Biochemist: What surface does this minibinder cover on its target, a YbjN domain-containing protein from an unclassified Sphingomonas?

The target sequence is: MKRFFAVAALVAAPLHAQAERPIGVETPSALHAALKDMGYAPEALDLSGAPSTVITSNDSRYWVVLGGCSDKKACKTLMIGSSFTDVMPPMEWVNKQNESFDLLKVWLNDKKQLAYSVQVPTSGITRPQLRALIDGLNNSSAQLGQDAIDAKLVK

The starting binder is: SKLEDAKKDPDFQKKMRAIVEAIRKERELIEKGEKGEYAALIKLHAQVIAFKFGITLKEVEEVAEKML

Folding the sequences together gives this model.
Amino acid sequence: MKRFFAVAALVAAPLHAQAERPIGVETPSALHAALKDMGYAPEALDLSGAPSTVITSNDSRYWVVLGGCSDKKACKTLMIGSSFTDVMPPMEWVNKQNESFDLLKVWLNDKKQLAYSVQVPTSGITRPQLRALIDGLNNSSAQLGQDAIDAKLVK
Amino acid sequence: SKLEDAKKDPDFQKKMRAIVEAIRKERELIEKGEKGEYAALIKLHAQVIAFKFGITLKEVEEVAEKML
């Protein structure tokens, strides 16, 4: 299960159809517009630091952050992530999660809360690929949360 | 709807029983005059169900209430 993340969806892009055109997510305004068009209801684009927004899916919030940017543009990486504020696991458990997931990074934030993300290059991302990435992250979020429940990491 | 489809899924039913059990334990403590201790677990269960089945936290809450 943890090893099914999104790689196949990124490889399967067909040679034609306008839905297969790259979004241009290296440009923050293009990423934001695509998220809005796709129904993810992004918050206003924040350019005060790394270009970022927040999307909501079924009351769950994901930070969407662009990295490796030149002048807040031409960004090289796309990161989507979140955290479980009530889960504060030991580092050994976090390490096991990183060994189990194919594309998910898992760590403890400054408040020692369980955080996670996926990070991919911006180049060539299409709308179907972005949707597959977010869908895969939803599945990984659910599995990570269930693993924390099963490990009794929350009373 | 996604909720009606979820209600038919055995895994959804199993996960909903787990959250209902946590809620009942919380209510038992409070009825005894003790401090509740299951609020974080209830929240985590709800988040997992919402993620897994693509439904809202409010929808999870509504199903749980009917099961109590």

Structural biologist: It covers one face of a target helix, including Ser141, Ala142, Gly145, Gln146 and Ile149, along with neighboring strands and loops bearing Asp59, Ser60, Tyr62, Phe84 and Asp86. Most contacts come from the binder's third helix. Every structure and outcome here is computed, with predicted complexes judged at their interface, and nothing is measured.

Biochemist: Is any binding penalty predicted from Ala40Ile/Ile55His?

Structural biologist: Yes, a large one, and the binder can no longer be placed reliably. Its Ala40 originally rests against the target's Asp86, while loop residue Ile55 only grazes the target's Asn58. A branched isoleucine may crowd Asp86, but either substitution could be responsible.

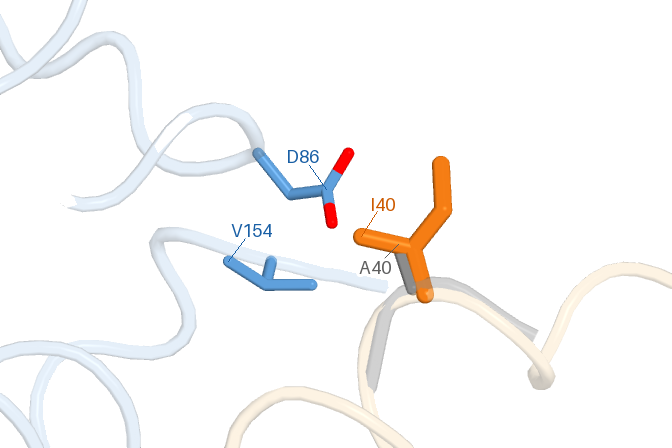
Ala40Ile is laid onto the earlier pose near Asp86 and Val154, with the old side chain gray, the new one orange and target residues blue. Each close-up shows one of several predicted models, with close polar atoms joined by dashes; a bond that most other predictions lack is treated as absent in the text.

Biochemist: Does Tyr38Asp/Ala50Thr improve the predicted affinity?

Structural biologist: Yes, it improves, and this becomes the running best. In the third helix, Asp38 gives up tyrosine's faint contact with the target's Lys155, while Thr50 brushes target Asp59 and Ser60 as well as Asn58. The binder's Phe51 gains a backbone hydrogen bond to Asn58, though its Leu57 stops leaning on Asp59. Threonine may suit this polar loop, but the pair shares the credit.

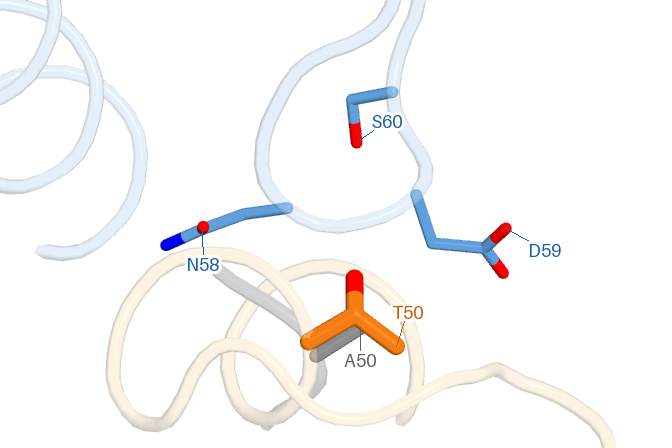
Ala50Thr is shown with the target's Asn58, Asp59 and Ser60.

Biochemist: Should Leu44Phe/Gln47Leu count as a gain-of-binding variant in the predictions?

Structural biologist: No, it loses heavily, with no dependable docking arrangement. The binder's Leu44 normally sits among the target's hydrophobic Phe84, Val87, Ile149 and Val154, and Gln47 skims Phe84. A rigid ring might not fit that pocket, although losing the polar glutamine could also matter.

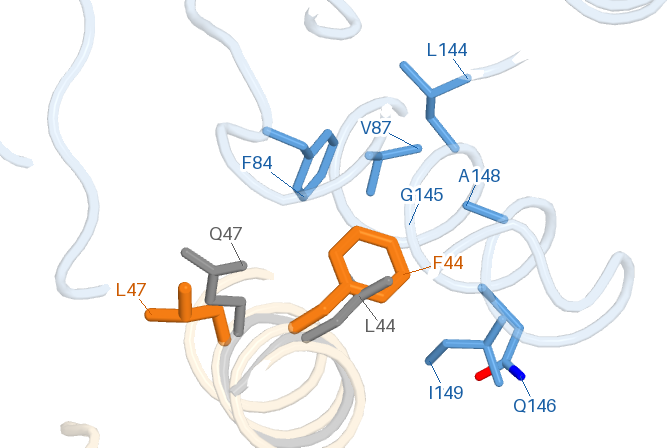
Leu44Phe/Gln47Leu is overlaid on the earlier pose near the target's Phe84, Val87, Gly145 and Ile149.

Biochemist: Would Lys52Met/Thr56Tyr be expected to help or hurt the interaction?

Structural biologist: Hurt, badly, leaving the binder's position uncertain. Beforehand, its Lys52 just reaches the target's Ala142, and Thr56, in the loop after the third helix, just reaches Asp59. The variant removes a charge and adds a ring, but such light contacts don't explain the loss.

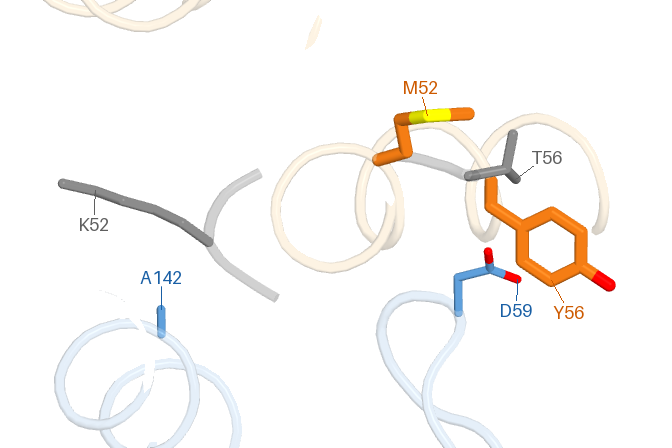
Lys52Met/Thr56Tyr is superimposed on the earlier pose beside the target's Asp59 and Ala142.

Biochemist: Is the binder predicted to bind better or worse after Ala39Phe/Thr56Ala?

Structural biologist: Neither, it should be similar, so neither substitution is kept. Binder position 39 has no lasting target contact with either side chain, and Ala56 grazes the target's Asp59 as threonine does. The binder's Lys52 settles against Ala142, while its Leu41 loses Ile149 and its Phe51 loses Tyr62. The hydroxyl at 56 looks dispensable.

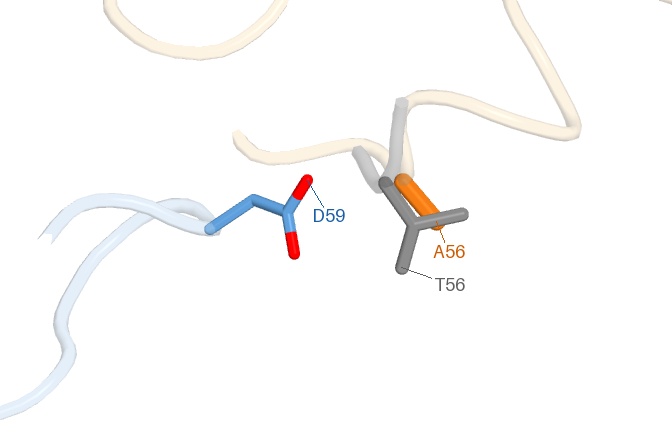
Thr56Ala is shown next to the target's Asp59.

Biochemist: Does Lys15Arg/Phe51Tyr carry a predicted penalty?

Structural biologist: Yes, a severe one, and no trustworthy complex emerges. In the running best, Lys15 reaches from the binder's second helix to hydrogen-bond with the target's Gln146, and Phe51 nestles among target Ser60, Tyr62, Phe84, Ser141 and Ala142. Both substitutions look conservative, but both enlarge an interface side chain.

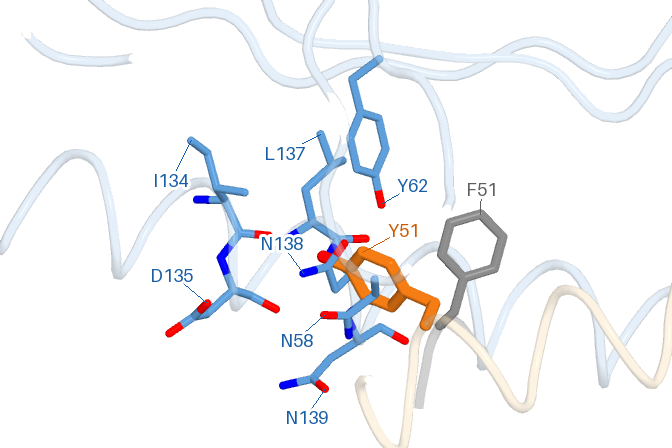
Phe51Tyr is laid onto the earlier pose, with target residues including Asn58, Tyr62 and Asn138.

Biochemist: Does Phe51Tyr alone raise the computed affinity?

Structural biologist: No, it drops sharply, again without a reliable placement. The added hydroxyl is therefore enough to do the damage, which leaves Lys15Arg unjudged. I infer that phenylalanine already spans the space by the target's Tyr62 and Ser141, and that a longer rigid side chain cannot adjust to fit.

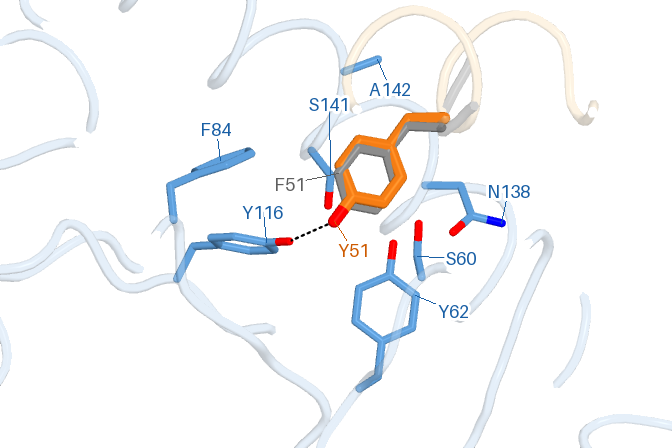
Phe51Tyr is shown among the target's Ser60, Tyr62, Phe84, Tyr116 and Ser141.

Biochemist: Is Lys15Glu/Val48Ile predicted to gain binding?

Structural biologist: No, it loses a great deal, and the modelled docking is unreliable. The binder's Val48 ordinarily lies over Ala142, Gly145 and Gln146 on the target helix, where small residues allow a close approach. Isoleucine adds bulk there, while glutamate reverses the charge of Gln146's hydrogen-bonding partner. This variant cannot separate those effects.

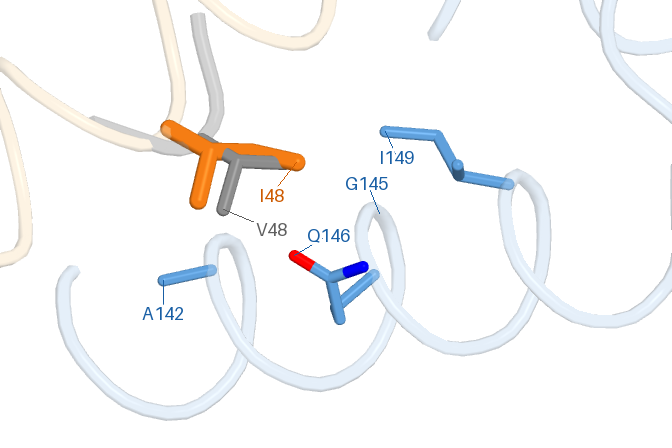
Val48Ile is shown against the target's Ala142, Gly145, Gln146 and Ile149.

Biochemist: Would Lys15Glu by itself help or hurt in the model?

Structural biologist: Hurt, greatly, with no credible bound position. Glutamate is shorter than lysine and cannot donate the hydrogen bond to the target's Gln146, which is a plausible cause, though the charge reversal could matter too. This substitution suffices to account for the previous loss without blaming Ile48.

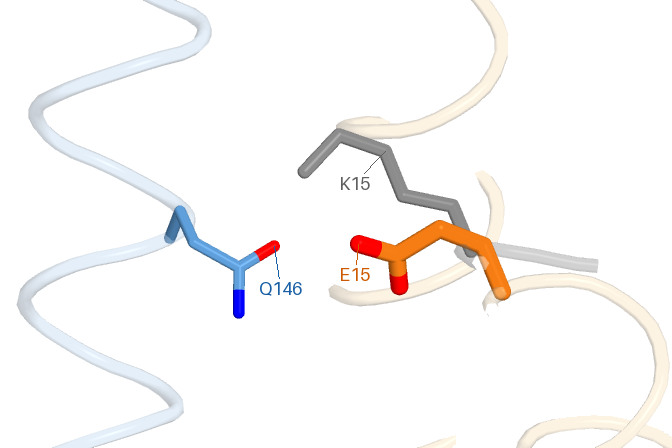
Lys15Glu is shown with the target's Gln146.

Biochemist: Should we expect better or worse binding after Leu44His?

Structural biologist: Much worse, apparently, and the prediction settles on no clear arrangement. Histidine brings a polar ring to the greasy pocket formed by the target's Phe84, Val87, Ile149 and Val154. Since the Phe44 variant also fares poorly, shape may matter as well as polarity.

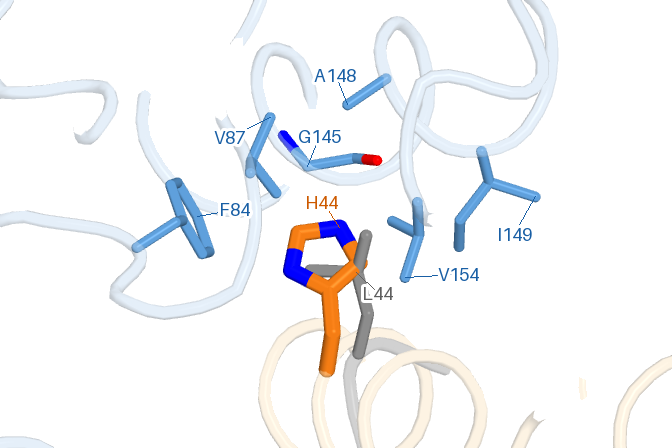
Leu44His is overlaid on the earlier pose among the target's Phe84, Val87, Ile149 and Val154.

Biochemist: Any computed penalty from Val48Ile/Phe51Met?

Structural biologist: None, and no bonus either, so the running best stands. The binder's Ile48 keeps valine's contacts and extends to the target's Ile149. Met51 loses target Tyr62 but retains Ser60, Phe84, Ser141, Ala142 and the backbone hydrogen bond to Asn58. Unless the substitutions offset each other, position 48 accepts a little more bulk and position 51 needs no ring.

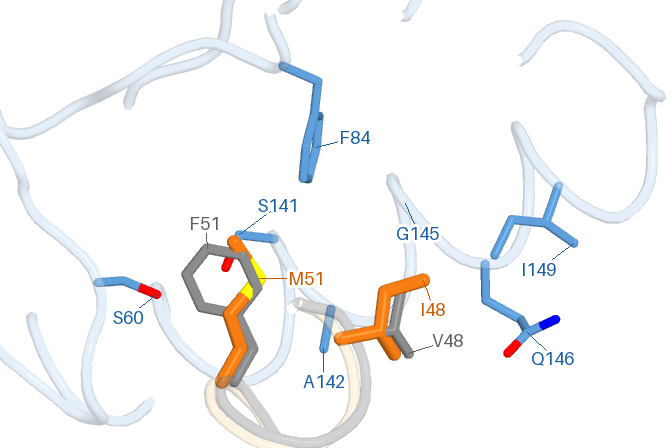
Val48Ile/Phe51Met is shown with the target's Ser60, Phe84, Ser141, Ala142 and Ile149.

Biochemist: Does Ile19Lys/Asp38Tyr improve affinity in the predictions?

Structural biologist: No, affinity falls steeply, and where the binder sits becomes unclear. Neither binder residue holds a steady target contact beforehand, so the interface offers no explanation. Tyr38 merely restores the starting residue, so I suspect Lys19, whose charge could disturb the way the second helix fits against the rest of the binder.

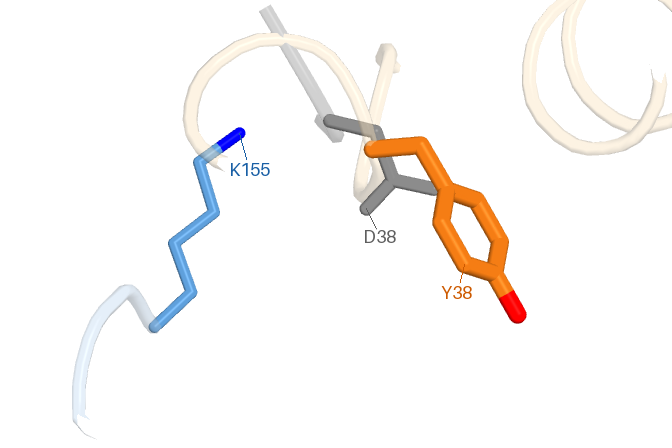
Asp38Tyr is superimposed on the earlier pose near the target's Lys155.

Biochemist: Would Leu41Gln/Leu57Asn be a gain-of-binding variant, as modelled?

Structural biologist: No, it loses binding. Binder position 41 trades the target's Ile149 for Val154, while Asn57, in the fourth helix, preserves the backbone hydrogen bond to target Asp59. A polar amide probably covers that hydrophobic edge less well than leucine, but a cost from Asn57 cannot be excluded.

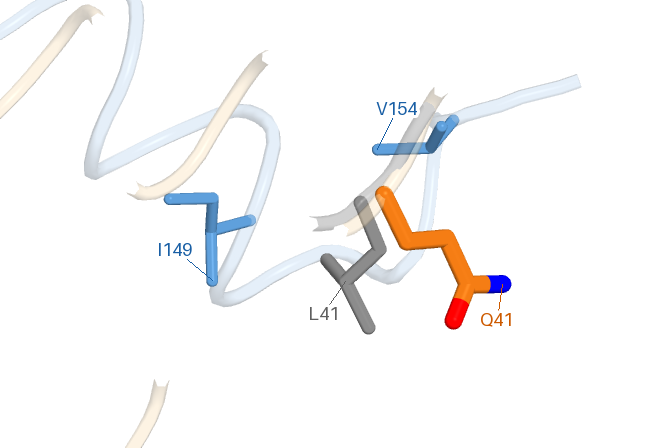
Leu41Gln is shown beside the target's Ile149 and Val154.

Biochemist: Is Leu44Val expected to help or hurt?

Structural biologist: Neither, really, and leucine stays. Valine still meets the target's Phe84, Ile149 and Val154 but falls short of Val87. Meanwhile the binder's Ala40, Lys43 and Gln47 make new close contacts with target Lys155, Asp86 and Phe84, respectively, which may compensate. The pocket seems to tolerate a smaller aliphatic side chain much better than a ring.

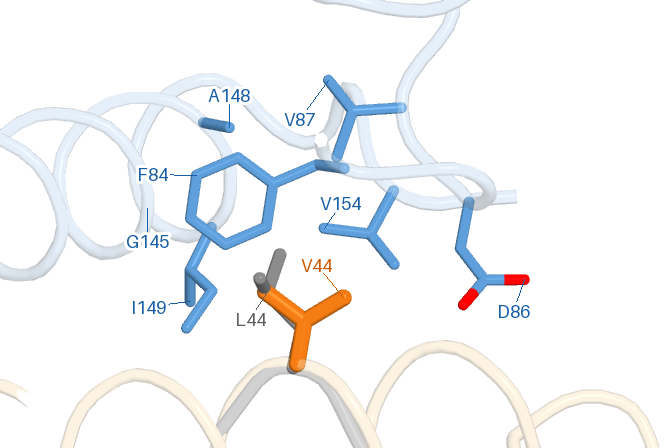
Leu44Val is shown with the target's Phe84, Val87, Ile149 and Val154.

Biochemist: Would predicted binding be better or worse after Phe51Gln?

Structural biologist: Far better, making this the running best. Glutamine gives up the ring's contacts with the target's Tyr62 and Phe84, but hydrogen-bonds to Ser60, Ser141 and the backbone of Ala142, and the backbone bond to Asn58 persists. The binder's Gln47 now rests on Phe84 and its Thr50 on Asp59, although its Leu44 loses Val154.

The site evidently offers polar partners that phenylalanine and methionine leave unused. Tyrosine has a polar tip too, but a smaller, flexible amide can presumably reach those partners without crowding them.

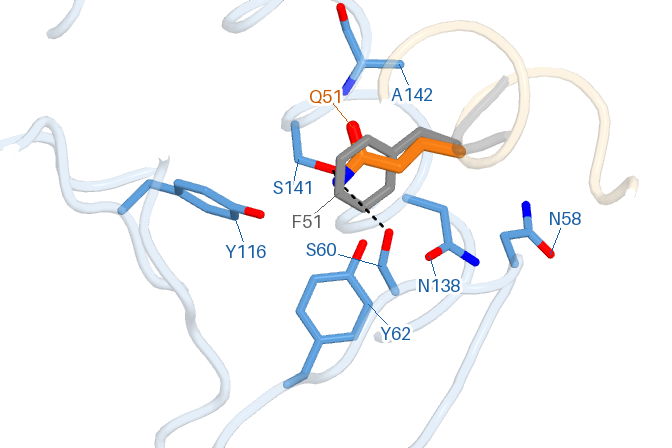
Phe51Gln is shown among the target's Asn58, Ser60, Tyr62, Ser141 and Ala142.

Biochemist: Is there a predicted penalty from Asp38Tyr/His45Arg?

Structural biologist: None; it's a bonus, and both substitutions join the running best. The binder's Tyr38 makes no persistent target contact, and Arg45 lies against the target's Ile149 just as histidine does. Arginine's long stem may cover it better, but the contacts don't explain the gain or assign the credit. Tyr38's presence here does strengthen the earlier suspicion of Lys19.

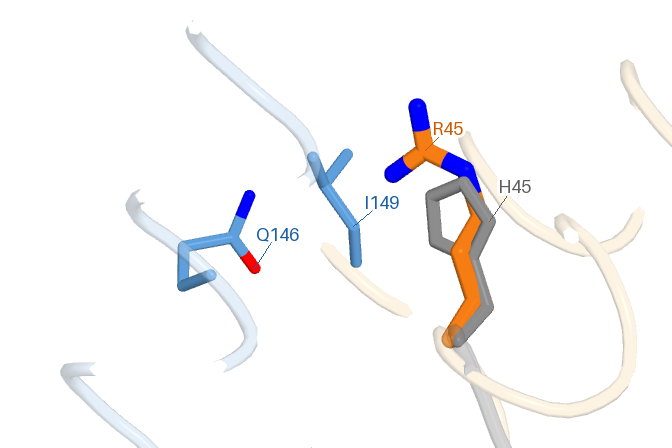
His45Arg is shown with the target's Gln146 and Ile149.

Biochemist: Which design is best overall?

Structural biologist: That last variant, which has a confidently modelled interface and is predicted to bind far better than the start. It carries His45Arg/Ala50Thr/Phe51Gln, with position 38 back to tyrosine.

Its sequence is: SKLEDAKKDPDFQKKMRAIVEAIRKERELIEKGEKGEYAALIKLRAQVITQKFGITLKEVEEVAEKML

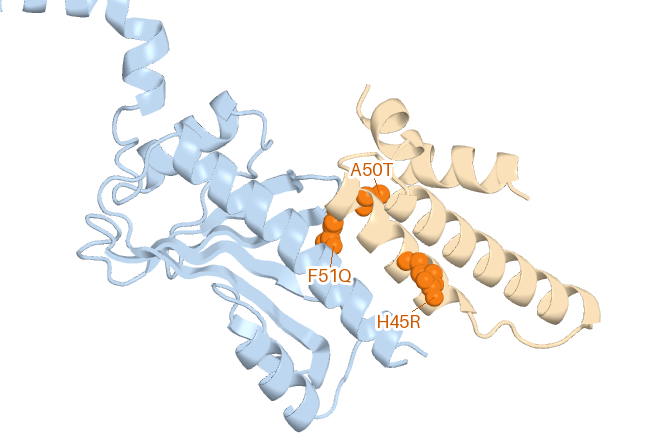
The whole final complex is shown with the target pale blue, the binder pale orange and side chains that differ from the start as orange spheres.

Biochemist: So what does this target want from a binder?

Structural biologist: The predictions favor a helix with both polar and aliphatic contacts. The clearest preference is glutamine at binder position 51, hydrogen-bonding to the target's Ser60, Ser141 and Ala142. Position 44 suits leucine or valine against target Phe84, Ile149 and Val154, and position 48 suits valine, or possibly isoleucine, over Gly145.

Around these, the favored binder keeps Lys15 bonded to Gln146, Leu41 against Ile149, and a small Ala40 and salt-bridging Lys43 at Asp86. Arg45 by Ile149 and Thr50 by Asp59 each come from an improving pair, so their individual worth is less certain.

The predictions argue against glutamate at binder position 15, histidine at 44 and tyrosine at 51, each damaging alone. On weaker evidence from paired substitutions, they also discourage phenylalanine at 44, added bulk at 40, glutamine at 41 and lysine at 19.